# Exploring a minibinder against RlpA

The target was the endolytic peptidoglycan transglycosylase RlpA from Hyphomicrobiales.

Target sequence: MKKITRSITAAAAIAACSTILPSEGTAANGCGGASWYALNSKTASGERMNPSRMTAAHRSLKFGTQLKVTNSRNGKSVVVRVNDRGPFIRGRVLDLSKAAAQNIGMISSGTAKICYEVIG

Starting minibinder: LKELNVEYIRFSNEELLEKILKNVKDLKSELYKFKEEYGPIYYLAVLIDNKWVAIRIDEEEYKKLQ

Predicted structure:
Amino acid sequence: MKKITRSITAAAAIAACSTILPSEGTAANGCGGASWYALNSKTASGERMNPSRMTAAHRSLKFGTQLKVTNSRNGKSVVVRVNDRGPFIRGRVLDLSKAAAQNIGMISSGTAKICYEVIG
Amino acid sequence: LKELNVEYIRFSNEELLEKILKNVKDLKSELYKFKEEYGPIYYLAVLIDNKWVAIRIDEEEYKKLQ
């Protein structure tokens, strides 16, 4: 008594993506210095600064933009929402909330080299 | 597009601001105001050890320093 097994007849044409991918560094939208701040006043978006929320300042990205921010020294990442403007300081690309800076281990240093990627 | 050519020292903004404001009369300093959609944002730059250092400040601190 023979049991019939149905096999899928789809021949997979192997489209081999090259195994030598460029580093994922090409996914970053910007790199540079970051710092962190804590204020109790309005941000440039009109929202009040809350140091406990995951937010960032950026020179030009739309308010509400979400960024994945990676600290280049330790590889730690955090997701932040742009709600403020600046930093208007040469070589700095983001200012982070205190909470965001804690999550990527940059509180005591005050600054870090970071890259960010727009994710939303 | 104006940007400042300054360095940031290791203290948090709150700790740095407190130290700077206590000693600002003894420091070479400049105030900066950048117009933004929902109101200006402000920096205080101070010269410390031949390096310009900038910190983000609020409007109340800006008015006190004018």

All structures and binding effects here were predicted by computer, not measured.

## Candidate 1

The first substitution was F to V at position 34, and predicted binding weakened relative to the parent, meaning the best design so far. On the binder's first strand, F34 had rested against the target's F88. The valine variant could not be placed reliably, but its shorter side chain probably could not replace that aromatic contact.

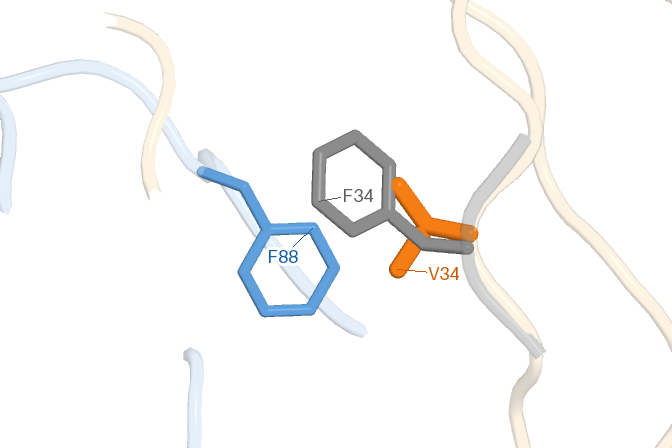
F to V at position 34, overlaid on the parent's pose beside target F88, with the old side chain gray, the new one orange and target residues blue. Here and below, any dashes link polar atoms that lie close in one sampled model; only those that persist from model to model count as bonds in the text.

## Candidate 2

Once L to Q at position 1 was made, the modelled interaction stayed about the same. Neither side chain made lasting contact with RlpA, which may explain why the binder's tip accepted a polar residue. The starting design remained the parent.

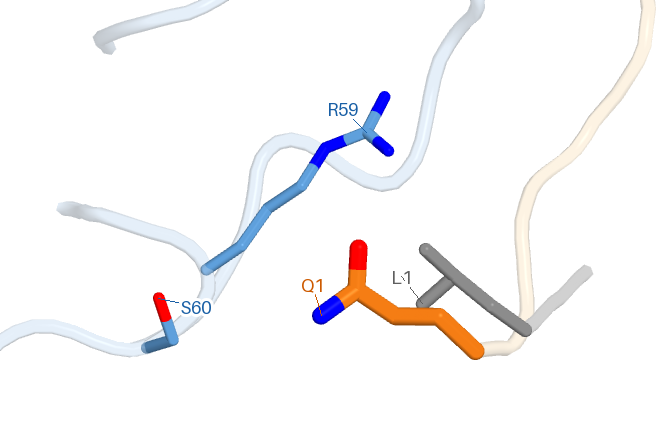
L to Q at position 1, with target R59 and S60.

## Candidate 3

Predicted binding improved with G to E at position 39. The loop glycine had no stable partner, whereas glutamate lay against the target's K42 and formed a backbone-to-backbone hydrogen bond with its A44.

The binder also shifted. Its E37 gained contact with target F63 and a salt bridge to target R85, while its Y38 left target G46 and made another backbone bond to A44. Replacing flexible glycine may have steadied the loop, and an acid suits a neighboring lysine. This candidate became the parent.

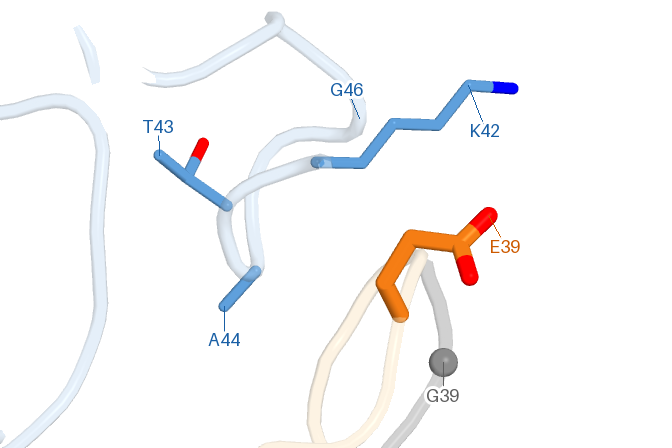
G to E at position 39, with target K42, T43, A44 and G46.

## Candidate 4

Against the new parent, a variant with L to Y at position 4, Y to L at position 8 and Y to T at position 38 lost heavily on predicted affinity. Binder L4 had made backbone hydrogen bonds with target F88 and R90, binder Y38 had touched target A44, S45 and F63, and binder Y8 had only grazed the surface. No dependable pose emerged, and the three effects could not be separated.

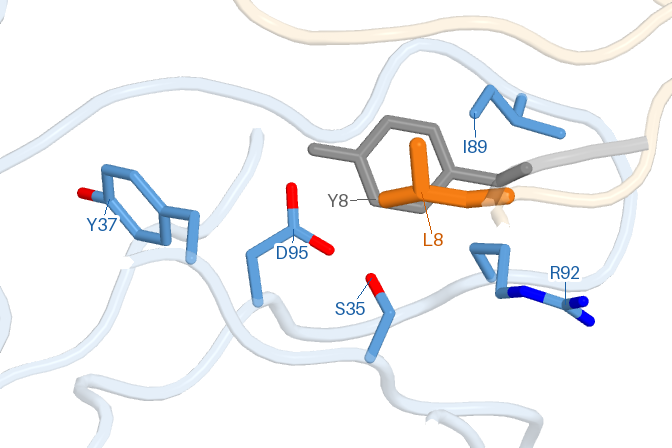
Y to L at position 8, with target S35, Y37, I89, R92 and D95.

## Candidate 5

The short version for R to E at position 56: much worse predicted binding. From the binder's third strand, R56 had leaned on the target's Y37 and L39 and formed a salt bridge with its D84. Glutamate would put one negative charge opposite another, a plausible reason why the variant found no convincing placement.

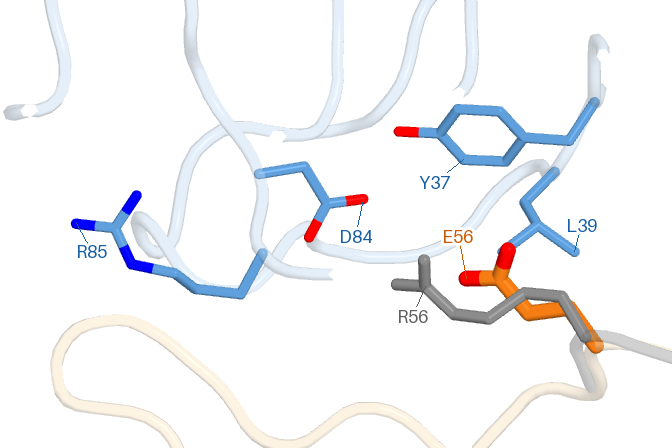
R to E at position 56, overlaid on the parent's pose near target Y37, L39, D84 and R85.

## Candidate 6

Calculations indicated that K to I at position 2 disfavored complex formation. Lysine had lain against the target's F88, which isoleucine only brushed. A long, flexible side chain may reach that ring more easily than a branched one.

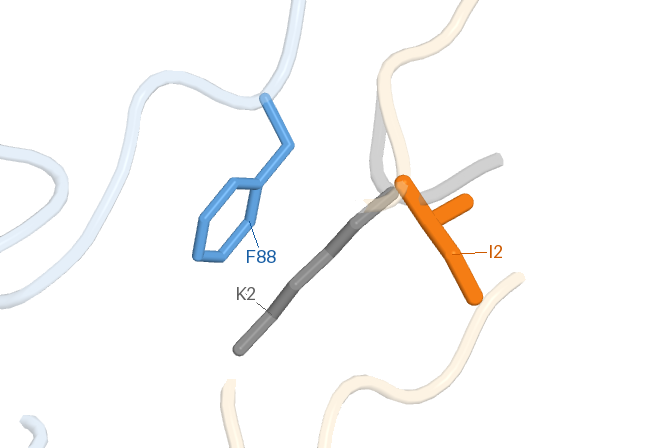
K to I at position 2, with target F88.

## Candidate 7

For F to Y at position 11, S to N at position 12 and E to D at position 37, the prediction was weaker binding. Little changed locally: binder position 11 still lacked a steady partner, N12 kept the contact with target W36, and D37 kept the salt bridge to target R85.

Elsewhere, binder K2 lost target F88 and binder E36 lost target A44. The shorter acid may have tugged on its loop, though no single substitution could be blamed.

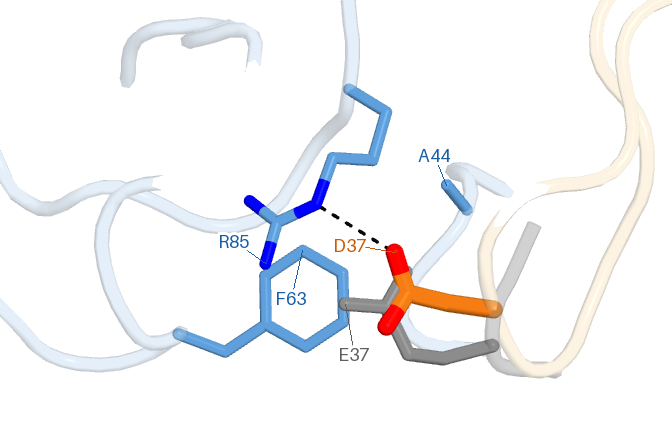
E to D at position 37, with target A44, F63 and R85.

## Candidate 8

Once L to E at position 4, E to I at position 37 and Y to H at position 43 were made, the predicted interaction was badly undermined. The pose was too uncertain to read. Still, isoleucine could not keep the salt bridge to target R85, and histidine may have been too short to copy binder Y43, which had touched target F88 and I89 and hydrogen-bonded to the F88 backbone.

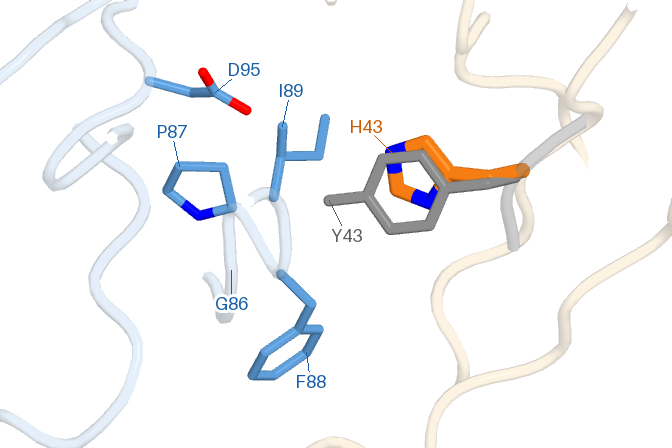
Y to H at position 43, overlaid on the parent's pose near target G86, P87, F88, I89 and D95.

## Candidate 9

Modelled binding was severely impaired by I to W at position 41. On the binder's second strand, isoleucine had nestled against target A44, R85 and F88. Tryptophan was probably too bulky for that space, although there was no trustworthy pose to confirm it.

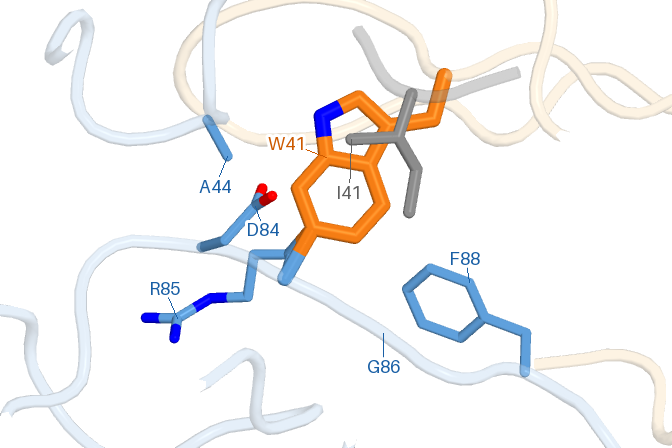
I to W at position 41, with target A44, D84, R85, G86 and F88.

## Candidate 10

The variant combining K to A at position 2, L to A at position 4 and E to D at position 37 fell far behind the parent on expected affinity. Its placement was unresolved. Binder K2 and L4 had both engaged target F88, and binder E37 had paired with target R85. Alanine can still make backbone hydrogen bonds, so the cost may have come from lost side-chain packing or altered loop shape.

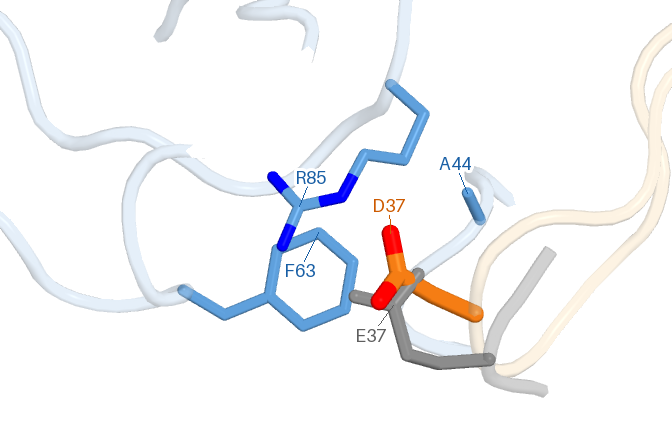
E to D at position 37, overlaid on the parent's pose near target A44, F63 and R85.

## Candidate 11

In brief, R to G at position 10 left predicted binding about level. Arginine had only skimmed target W36, S108 and S109, so there was apparently little to lose, and glycine just grazed target S35. Binder I9 gained contact with target R92 as binder S12 lost target W36. The substitution was not kept in this round.

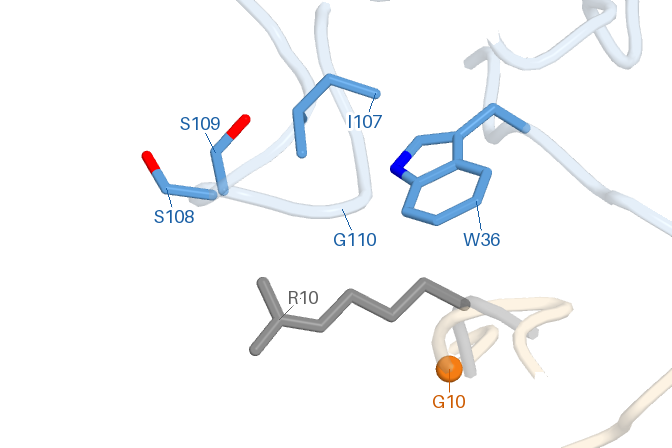
R to G at position 10, with target W36, I107, S108, S109 and G110.

## Candidate 12

By calculation, E to Y at position 36, E to H at position 37 and E to R at position 39 together strongly disfavored the complex. Binder Y36 hydrogen-bonded to target R85 but gave up target A44 and F88. Binder H37 lost the salt bridge to R85, and binder R39 brought a positive charge close to target K42.

The loop's backbone bonds to A44 also disappeared. Stripping its acids probably made it a poor match for this basic patch.

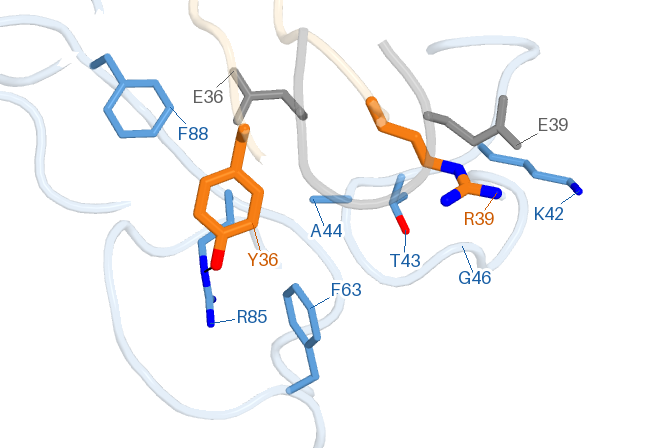
E to R at position 39 and E to Y at position 36, with target residues including K42, A44, R85 and F88.

## Candidate 13

With E to A at position 3, computed binding weakened relative to the parent. Glutamate had formed salt bridges with the target's R59 and R90 and rested against its F88. Alanine kept only a glancing touch on F88, suggesting that charge and reach mattered here.

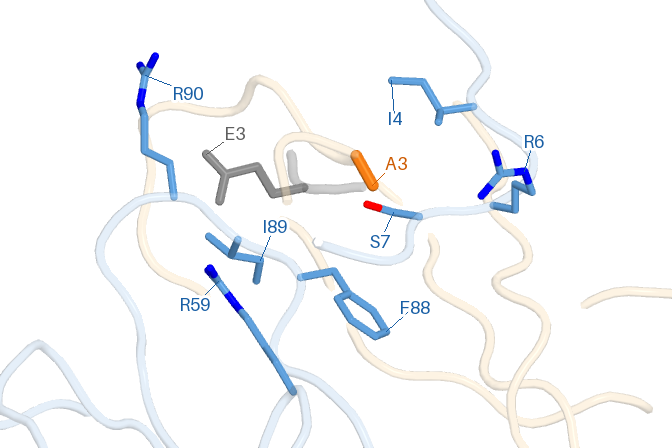
E to A at position 3, with target residues including R59, F88, I89 and R90.

## Candidate 14

After E to L at position 3, F to L at position 34 and I to L at position 41, the modelled interaction was far weaker. No reliable arrangement emerged. All three original residues had touched target F88, so the leucines may have disturbed the fit around that ring, besides removing the acid that paired with target R59 and R90.

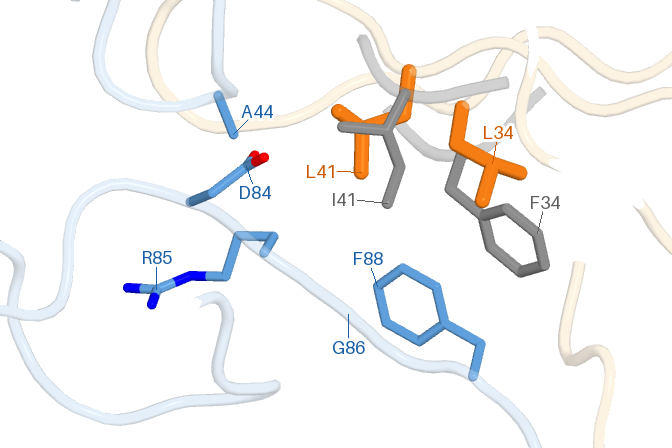
I to L at position 41 and F to L at position 34, with target A44, D84, R85, G86 and F88.

## Candidate 15

Predicted binding was impaired under E to Y at position 3, E to N at position 39 and Y to F at position 43. Binder Y3 touched target R59 but made no salt bridges, and binder F43, lacking a hydroxyl, lost the hydrogen bond to target F88 and the contact with target I89. The pose shifted, and binder L4 lost its backbone bond to target R90.

Binder N39 kept the bond to target A44 and added one to the backbone of target T43, apparently too little to compensate.

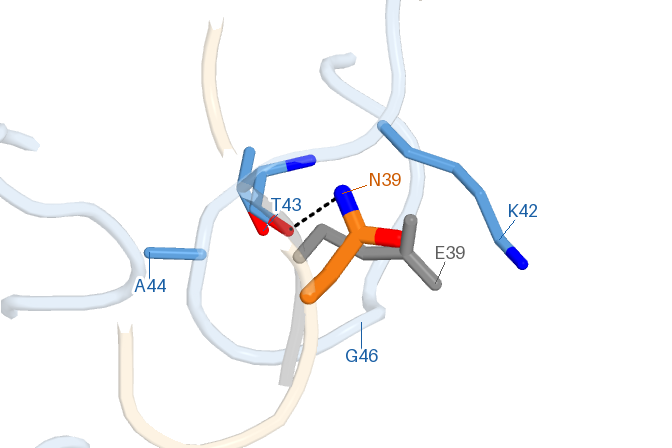
E to N at position 39, with target K42, T43, A44 and G46.

## Candidate 16

The variant with N to D at position 5, R to G at position 10 and F to H at position 11 beat the parent on predicted affinity. Binder D5 turned a faint contact with target R90 into a salt bridge. Where F11 had lacked a steady partner, binder H11 lay against target Y37, A38 and L39, bonded backbone to backbone with target W36, and hydrogen-bonded to the A38 backbone.

The pose shifted: binder L4 reached target I89 and binder Y8 gained a backbone hydrogen bond to target R92, while binder K2 and I41 let go of target F88 and R85, respectively. Binder G10 hardly touched W36 and had been neutral alone, so D5, H11 or both probably drove the gain. All three substitutions were carried forward.

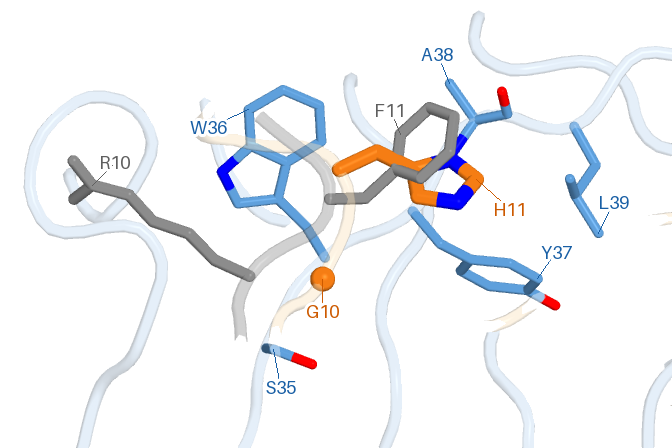
F to H at position 11 and R to G at position 10, with the old binder overlaid on the new pose beside target S35 through L39.

## Candidate 17

The upshot for S to I at position 12, E to D at position 14 and R to K at position 56 was worse predicted binding. Binder I12 lost serine's contacts with target W36 and G110, while position 14 stayed unengaged. Binder K56 retained target Y37 and the D84 salt bridge but lost target L39.

Despite some new contacts elsewhere, binder H11 also lost its hold on target Y37, A38 and L39. Serine, arginine or both may have helped seat it.

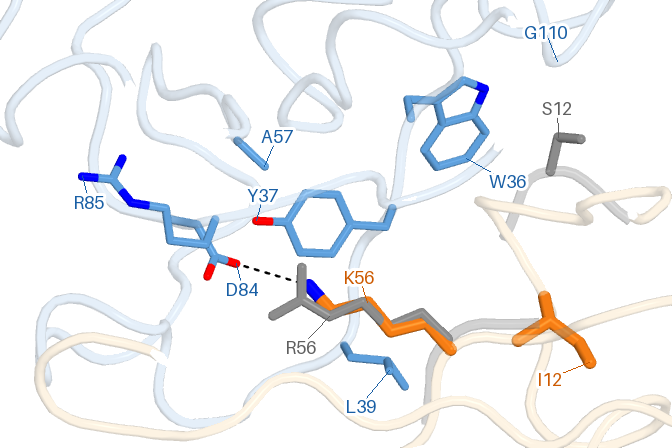
R to K at position 56 and S to I at position 12, with target residues including W36, Y37, L39, D84 and G110.

## What RlpA wants from a binder

The best design was candidate 16: LKELDVEYIGHSNEELLEKILKNVKDLKSELYKFKEEYEPIYYLAVLIDNKWVAIRIDEEEYKKLQ

It carried G to E at position 39, N to D at position 5, R to G at position 10 and F to H at position 11. Its interface was confidently modelled, and its predicted binding was far better than the starting design's.

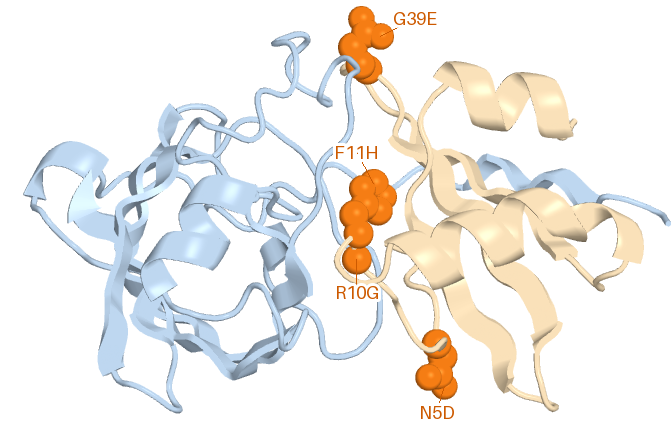
The final complex, with RlpA pale blue, the binder pale orange and the substituted side chains as orange spheres.

The predictions favored complementary charges: binder acids at positions 3 and 5 for target R59 and R90, glutamate at 39 beside target K42, and arginine at 56 for target D84. Around target F88, they favored keeping binder F34, I41 and Y43. Backbone hydrogen bonds from binder L4, H11 and E39 tied the loops to the target, though the preferences at positions 4, 5, 11 and 43 rested on combined substitutions.

Binder positions 1 and 10 tolerated the changes tried. The predictions argued against shrinking F34, enlarging I41, reversing the charge of R56, or stripping acids from position 3 or the loop spanning positions 36 to 39.